The target is a type II toxin-antitoxin system mRNA interferase toxin of the RelE/StbE family, from Chloroflexota.

Target sequence, possibly one domain of the protein: MRKTLSPGSSINFRGKGENSAVSYQVRLRRAAQKQLDGLAGRDYQAVATAISHLEHEPRPRRVRKLAESGLWRTRVGRYRVIYTINDDEHLIVVVRVAGRSGATYRKL

Starting nanobody, numbered sequentially rather than by an antibody scheme: EVQLVESGGGLVQAGGSLGLSCSASGLTFSRRIVGWYRQAPGKQREFVARILLVDLIFYADTVKGRFTISRDNAKNTVYLQMNSLKPEDTAVYYCSSDRFGREEYWGQGTLVTVSS

The two are predicted to dock like this:
């Protein structure tokens, strides 16, 4: 019997019985969604793709765990995606999509 | 009044093909996840395929190589091409769309019956 996904909170399964990789649900907080929606074409594609891949790989090779906060950060071009991982619920919440700090760029 | 409307369902013999479409009114599919799910009588709804952008596509293992999801943003429509159909593919097929878990909408479904 294949697993059934429910709306809004579904876990994606690849259908290979119990040896299939467990998919995480990825959700965006409102602020992160607004930040993503504000990206122009190519940047939107790159960041949306990276966020979607978290469903199958919540800890990509170059991810950083931010000390003390328990948040995770992965870089996508000039953007950083900052998120939580709840392994018990298989849930990832993206809390921020941020560009580079403006201080260095302003001098140039 | 967002509406998702599936069409293209019907009766087809095993080994045959059928194309489904999902059109939206009241929302635009660009930058949204659009997916297909199915529910056979007496069974739980299950994932079939989903698409974000033109090339970020996921399939259930049971349909890989047989089904193809695609989108046409100009027509605000997502398609599911189903080839090599089997009786086990018989189900009501639903279109769904969300933004990473937000603003989720569902269509009413279209029945696909695959006879042996």
């Amino acid at each position: 019997m294949r697993k059934t996904l429910s709306p809004g909170s579904s876990i994606n399964f690849r259908g290979k019985g119990e040896n299939s990789a467990v998919s995480y649900q990825v959700r965006l907080r409102r602020a992160a969604q607004k930040q993503l929606d504000g990206l122009a074409g190519r940047d939107y594609q790159a960041v949306a793709t990276a966020i979607s891949h978290l469903e199958h790989e919540p800890r990509p090779r170059r991810v950083r765990k931010l000390a003390e906060s328990g948040l995770w950060r992965t870089r996508v071009g000039r953007y950083r995606v900052i998120y939580t991982i709840n392994d018990d619920e298989h849930l990832i919440v993206v809390v921020r999509v941020a560009g580079r700090s403006g201080a260095t760029y302003r001098k140039l | 009044e967002v509406q998702l409307v599936e069409s293209g369902g019907g009766l087809v013999q095993a080994g045959g093909s059928l194309g489904l479409s999902c059109s939206a009114s009241g929302l635009t599919f660009s930058r949204r996840i659009v997916g297909w799910y199915r529910q056979a009588p007496g069974k739980q709804r299950e994932f079939v395929a989903r698409i974000l952008l033109v090339d970020l596509i996921f399939y259930a293992d049971t349909v890989k190589g047989r089904f193809t999801i695609s989108r046409d943003n100009a027509k605000n429509t997502v398609y599911l091409q189903m080839n090599s159909l089997k009786p086990e593919d018989t189900a009501v097929y639903y279109c769904s769309s969300d933004r990473f878990g937000r603003e989720e909408y569902w269509g009413q479904g279209t029945l696909v019956t695959v006879s042996s």

All structures and shifts in binding described here are computed predictions, and none has been checked by measurement.

What do R31->F and R99->L do to the starting nanobody, our first template? In CDR1, R31 hydrogen-bonds to the backbone of target D37 and L39, and holds Y44 through packing and a backbone hydrogen bond. In CDR3, R99 lies against target Q33 and forms a salt bridge with D37.

Prediction: The variant binds much more weakly, and no reliable pose emerges. Hydrophobic side chains probably cannot replace the arginines' polar bonds, though this step does not separate the two changes.

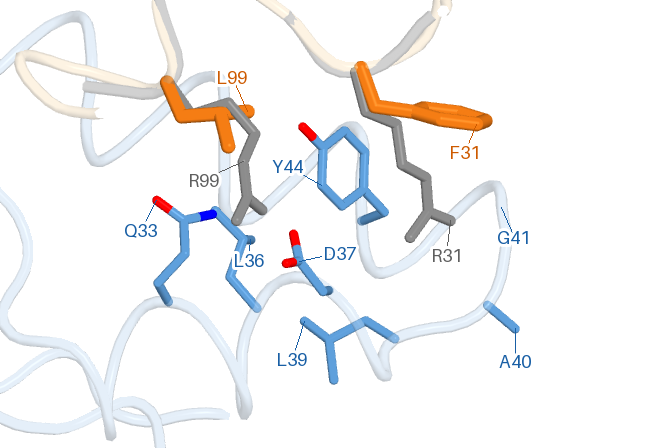
R31->F and R99->L on the template's pose near target Q33, D37, L39 and Y44, with old side chains gray, new ones orange and target residues blue. Dashes in these pictures mark polar contacts in a single prediction; the text counts only contacts that most of the models share.

How does L56->H fare in CDR2, where the leucine rests against target T49 and S52?

Prediction: Binding improves, and this becomes the template. The histidine packs on target S52 and hydrogen-bonds to it, while a shift in pose brings binder F100 against S52 too. A polar side chain seems to suit this hydroxyl-bearing patch.

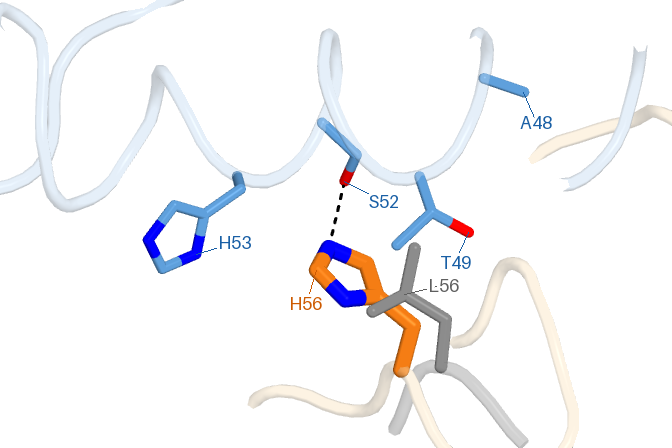
Binder L56->H beside target T49, S52 and H53.

What follows from F100->W in CDR3? The phenylalanine touches target L28, L36, A48, I51 and S52, and its backbone hydrogen-bonds to that of L28.

Prediction: Binding is essentially unchanged, so the template stays. Tryptophan keeps the hydrophobic contacts and reaches target V26, but gives up S52 and the backbone bond. Gains and losses may cancel.

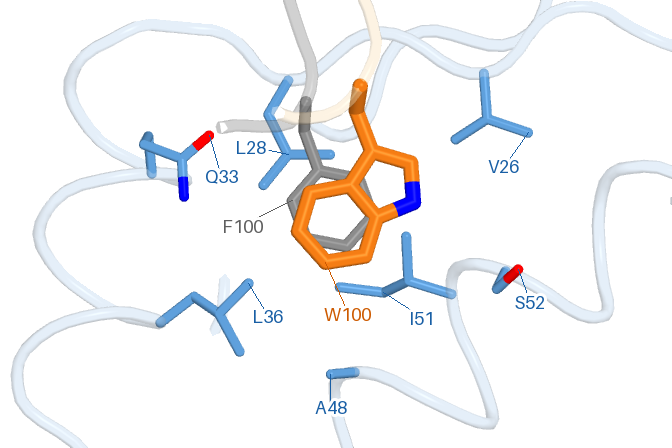
F100->W among target V26, L28, L36, A48 and I51.

What about L52->M with L53->I? In CDR2, L52 packs against target A48, while L53 only grazes Q45 and T49.

Prediction: The pair impairs binding. M52 moves to target S52, I53 meets Y44 and A48, and binder V54 gains T49. Binder F100, however, loses A48 and S52, so the rearrangement may cost more than it adds.

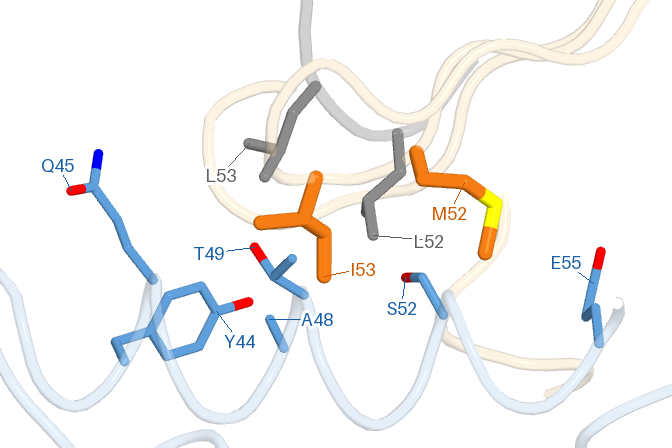
L52->M and L53->I near target Y44, A48 and S52.

How does the template respond to F100->M and R102->Y? F100 sits on the hydrophobic patch around target L28. R102, also in CDR3, packs on target Q33 and R30, despite sharing the latter's positive charge.

Prediction: Binding is far weaker, with no dependable pose. Losing the aromatic ring at 100 is a plausible cause, but the tyrosine at 102 could also be responsible.

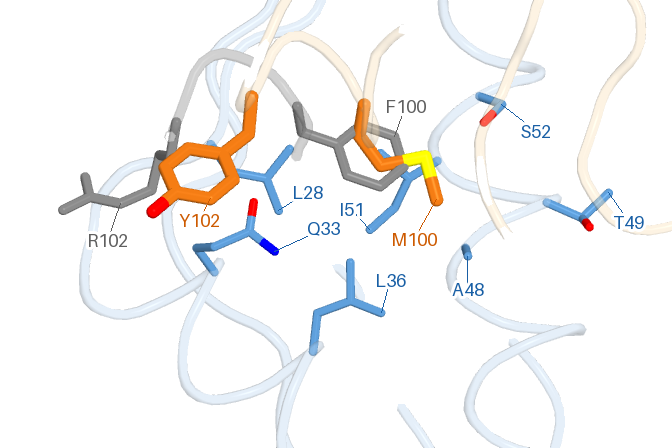
F100->M and R102->Y near target L28, Q33, L36 and I51.

What happens with F100->Y, which adds a hydroxyl to the ring lying among target L28, L36, A48, I51 and S52?

Prediction: The nanobody binds more weakly. Tyrosine packs on target V26, R27, L28 and I51 and hydrogen-bonds to S52, but loses L36, A48 and the backbone bond to L28. Binder L53 and V54 pick up contacts as the pose moves. The hydroxyl may draw the ring out of its hydrophobic seat.

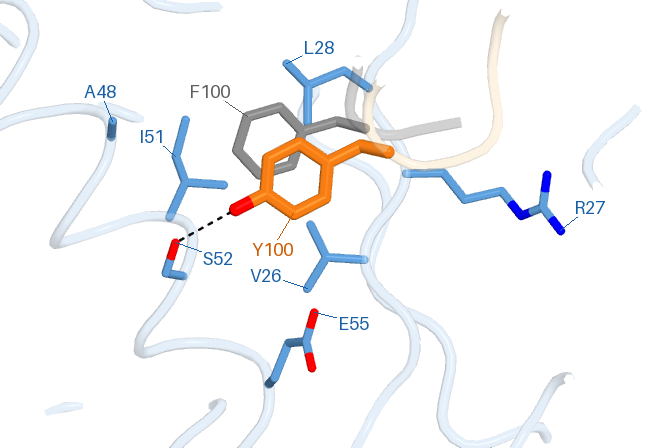
F100->Y with target V26, R27, L28, I51 and S52.

What does reversing a charge with R102->E do? The arginine touches target Q33 and the similarly charged R30.

Prediction: Binding is impaired. The glutamate leaves both residues for a salt bridge with target R27, and in the shifted pose binder F47 meets target F13. These contacts do not clearly explain the loss, but they show that complementary charges are no guarantee of a gain.

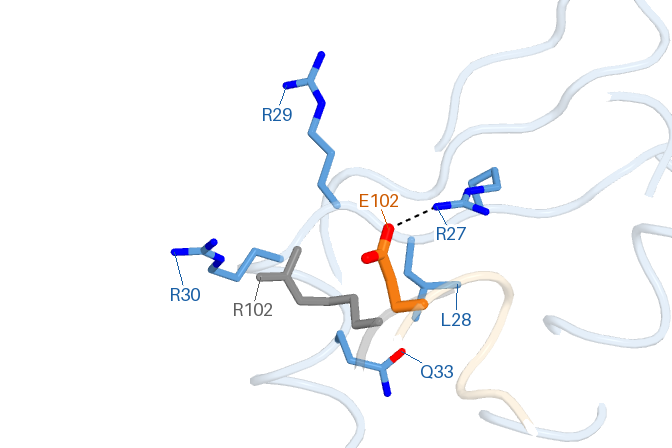
R102->E near target R27, R30 and Q33.

Where does R31->W lead? This arginine bonds to the backbone of target D37 and L39 and leans on Y44.

Prediction: The design binds far more weakly and finds no trustworthy pose. Tryptophan could in principle stack on a tyrosine, but it probably cannot reproduce the way arginine donates hydrogen bonds to backbone carbonyls.

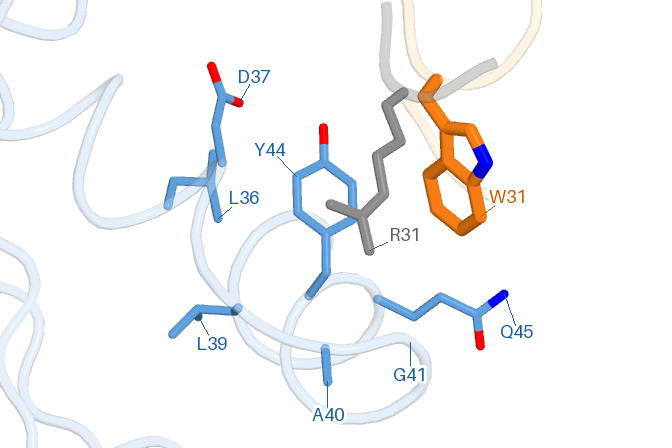
R31->W beside target D37, L39 and Y44.

What is the effect of F58->D with F100->D? F58 in CDR2 rests on the target's H56, and F100 covers the patch around target L28, L36 and I51.

Prediction: Binding is severely impaired, and the complex cannot be placed with confidence. Both aromatic contacts are removed at once. Burying a carboxylate among hydrophobic residues at 100 is likely to be costly, although neither change is tested alone.

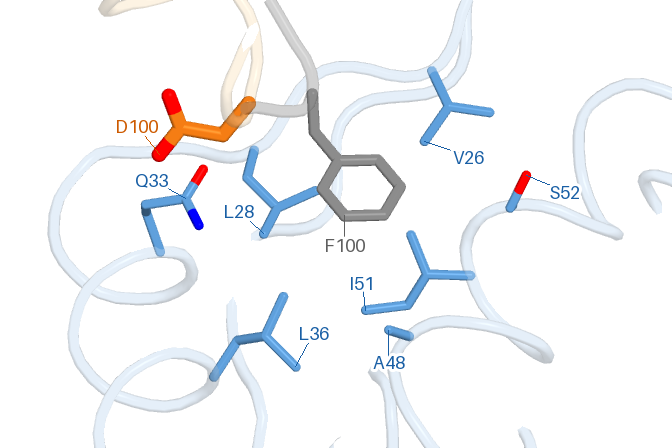
F100->D on the template's pose among target L28, L36, A48 and I51.

How does F100->P turn out, given that the phenylalanine uses both its ring and its backbone to contact target L28?

Prediction: The variant binds much more weakly, without a credible pose. Proline is presumably too small to cover the patch. It also lacks a backbone NH and may distort CDR3.

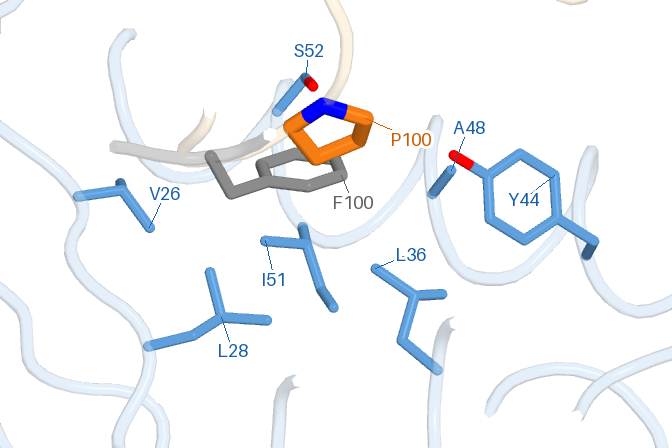
F100->P near target L28, L36, A48 and I51.

What comes of R31->L, at the residue that packs on target Y44 and bonds to the backbone of D37 and L39?

Prediction: Binding is greatly weakened, and no pose is reliable. With an aliphatic replacement behaving like the aromatic ones, arginine's long reach and hydrogen bonding look like the features that matter.

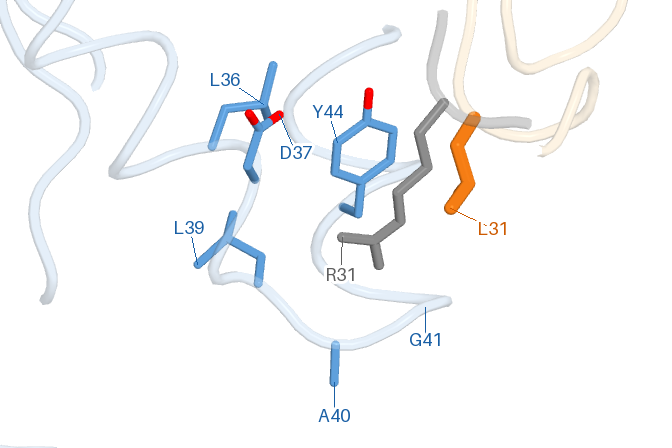
R31->L beside target D37, L39 and Y44.

What do H56->S and G101->H do together? The binder's H56 packs on target S52 and hydrogen-bonds to it, while G101 in CDR3 has no lasting contact.

Prediction: The design binds more tightly, and both changes enter the template. S56 hydrogen-bonds to target T49, and H101 packs on the strand residues Q25 and R27. Binder D55 gains a hydrogen bond to target T49 and, through its backbone, to H53, although F100 slips off L36 and A48. The wider contact surface and added polar bonds may both contribute.

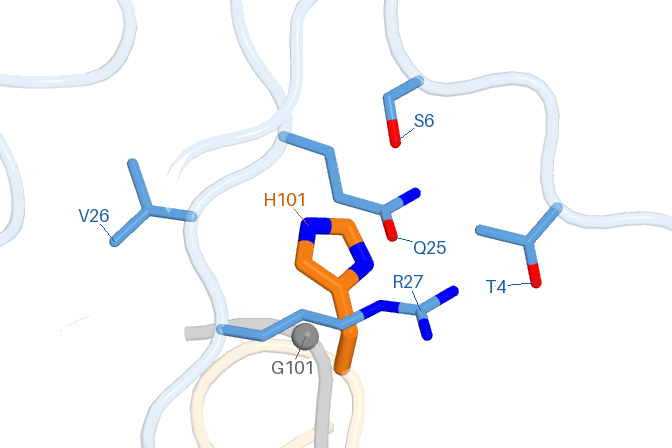
G101->H next to target Q25, V26 and R27.

How about L53->N with F100->W? In the present template, L53 packs on target Y44 and Q45, and F100 on L28 and I51.

Prediction: The pair improves binding and is carried forward. N53 hydrogen-bonds to target Q45 and T49, while binder D55 and S56 lose their bonds to T49. W100 spans target V26, L28, L36, A48 and I51. Tryptophan alone made no difference on an earlier template, so the gain could come from the asparagine, the new surroundings or the combination.

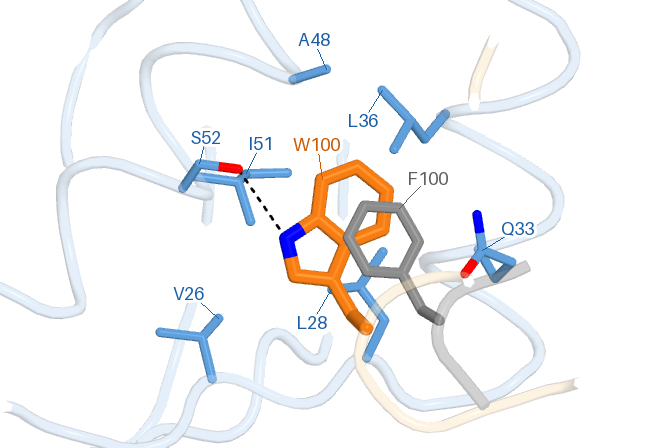
F100->W amid target V26, L28, L36, A48 and I51.

What results from R99->G and R102->F? R99 touches target Q33 and pairs with D37. R102 packs on target R30 and now hydrogen-bonds to the backbone of L28.

Prediction: The nanobody binds far more weakly, with no convincing pose. The salt bridge can no longer form, and glycine may loosen the loop. The phenylalanine could share the blame, since an aromatic at 102 also appeared in an earlier, much weaker pair.

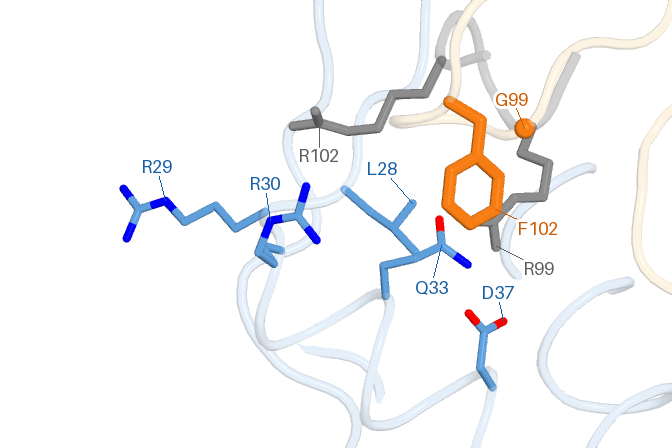
R99->G and R102->F near target L28, R30, Q33 and D37.

What happens when F58->Y accompanies R102->S? F58 lies against target H53 and H56, and R102 against R30 and the L28 backbone.

Prediction: Binding stays about level, and the template is kept. Y58 still packs on target H56 and hydrogen-bonds to H53, whereas binder D55 loses its bond to H53. S102 makes no steady contact. Either the arginine is dispensable here or the tyrosine offsets its loss.

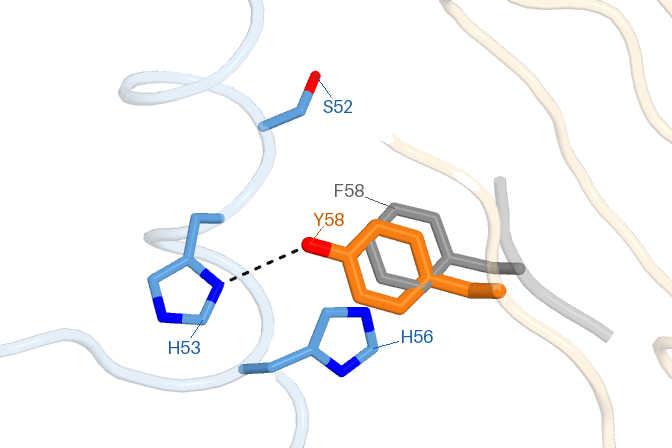
F58->Y beside target S52, H53 and H56.

How do the conservative changes L52->I and R102->K fare? L52 packs on target A48, and R102 bonds to the L28 backbone while touching R30.

Prediction: The variant binds more weakly. I52 only brushes target A48 and S52, and K102 keeps the L28 bond but not the R30 packing. Binder S56 settles against target T49. Looser packing at 52 may be the cause, as both pairs that replace this leucine are weaker, but neither isolates it.

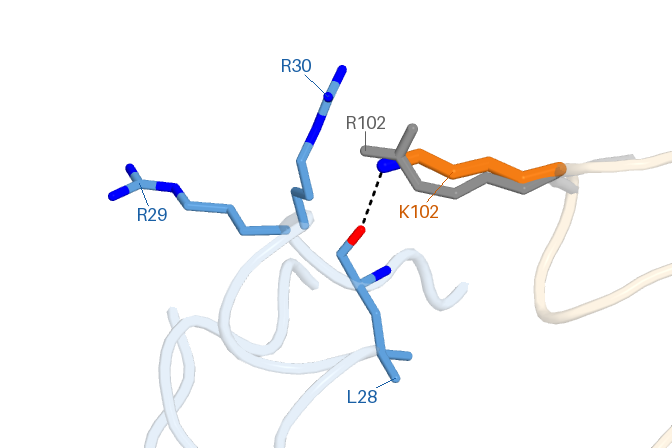
R102->K near target L28, R29 and R30.

What do S56->N and R102->E bring? S56 now only skims target T49, S52 and H53, while R102 contacts R30 and the L28 backbone.

Prediction: Together they impair binding. N56 remains just as loosely engaged, E102 again pairs with target R27, and binder D55 loses its bond to target H53. Glutamate is the likelier cause, since it weakened predicted binding alone.

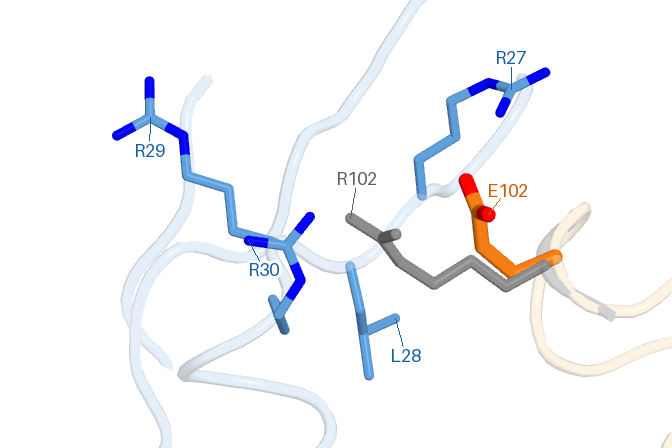
R102->E with target R27, L28 and R30.

What does H101->K do, where the histidine packs on target Q25 and R27?

Prediction: Binding is about the same, so the histidine stays. Lysine keeps target Q25 but loses R27, which suggests that the R27 contact is not essential.

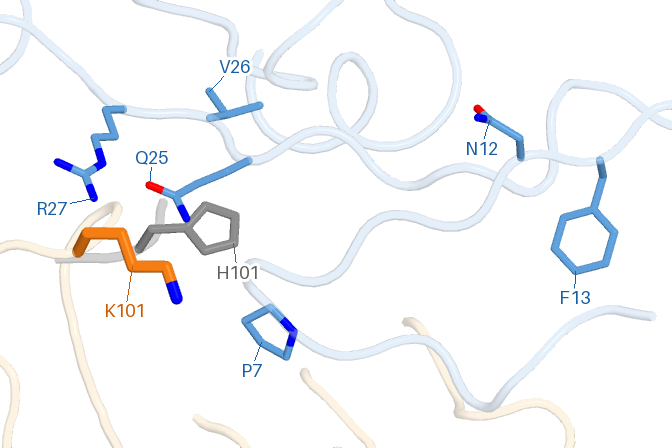
H101->K beside target Q25, V26 and R27.

The best design carries L53->N, L56->S, F100->W and G101->H. It has a confidently modelled interface and is predicted to bind much more tightly than the starting nanobody.

Final sequence: EVQLVESGGGLVQAGGSLGLSCSASGLTFSRRIVGWYRQAPGKQREFVARILNVDSIFYADTVKGRFTISRDNAKNTVYLQMNSLKPEDTAVYYCSSDRWHREEYWGQGTLVTVSS

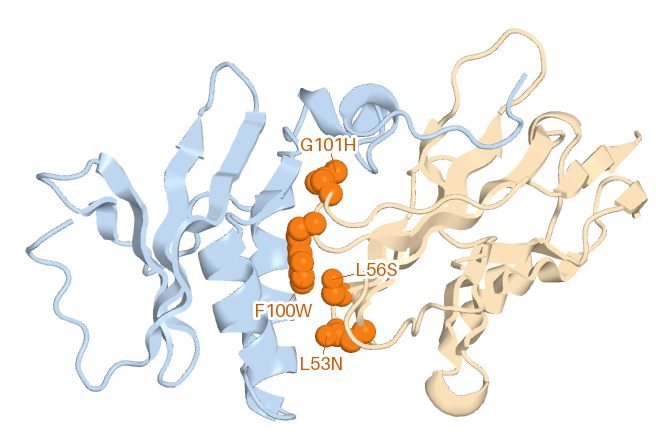
The final complex, with the target pale blue, the binder pale orange and the side chains that differ from the start as orange spheres.

Against this target, the predictions favor an arginine at binder position 31, bonding to the backbone of target D37 and L39, and a large hydrophobic aromatic at 100, tryptophan or phenylalanine, on the patch formed by target L28, L36, A48 and I51. They also favor keeping binder R99 paired with target D37, L52 on target A48 and an aromatic at 58 against the target's histidines, though these were only changed in pairs. Binder R50, which forms a salt bridge with target E55, was never varied.

Around that core, the favored designs have polar side chains at binder 53 and 56, facing the helix that carries target Q45, T49 and S52, and histidine or lysine at 101 against target Q25. Arginine suits 102, and serine is tolerated there alongside Y58. The predictions argue against hydrophobic residues at 31, proline or tyrosine at 100 and glutamate at 102. Less certainly, they also disfavor aspartate or methionine at 100 and aromatics at 102.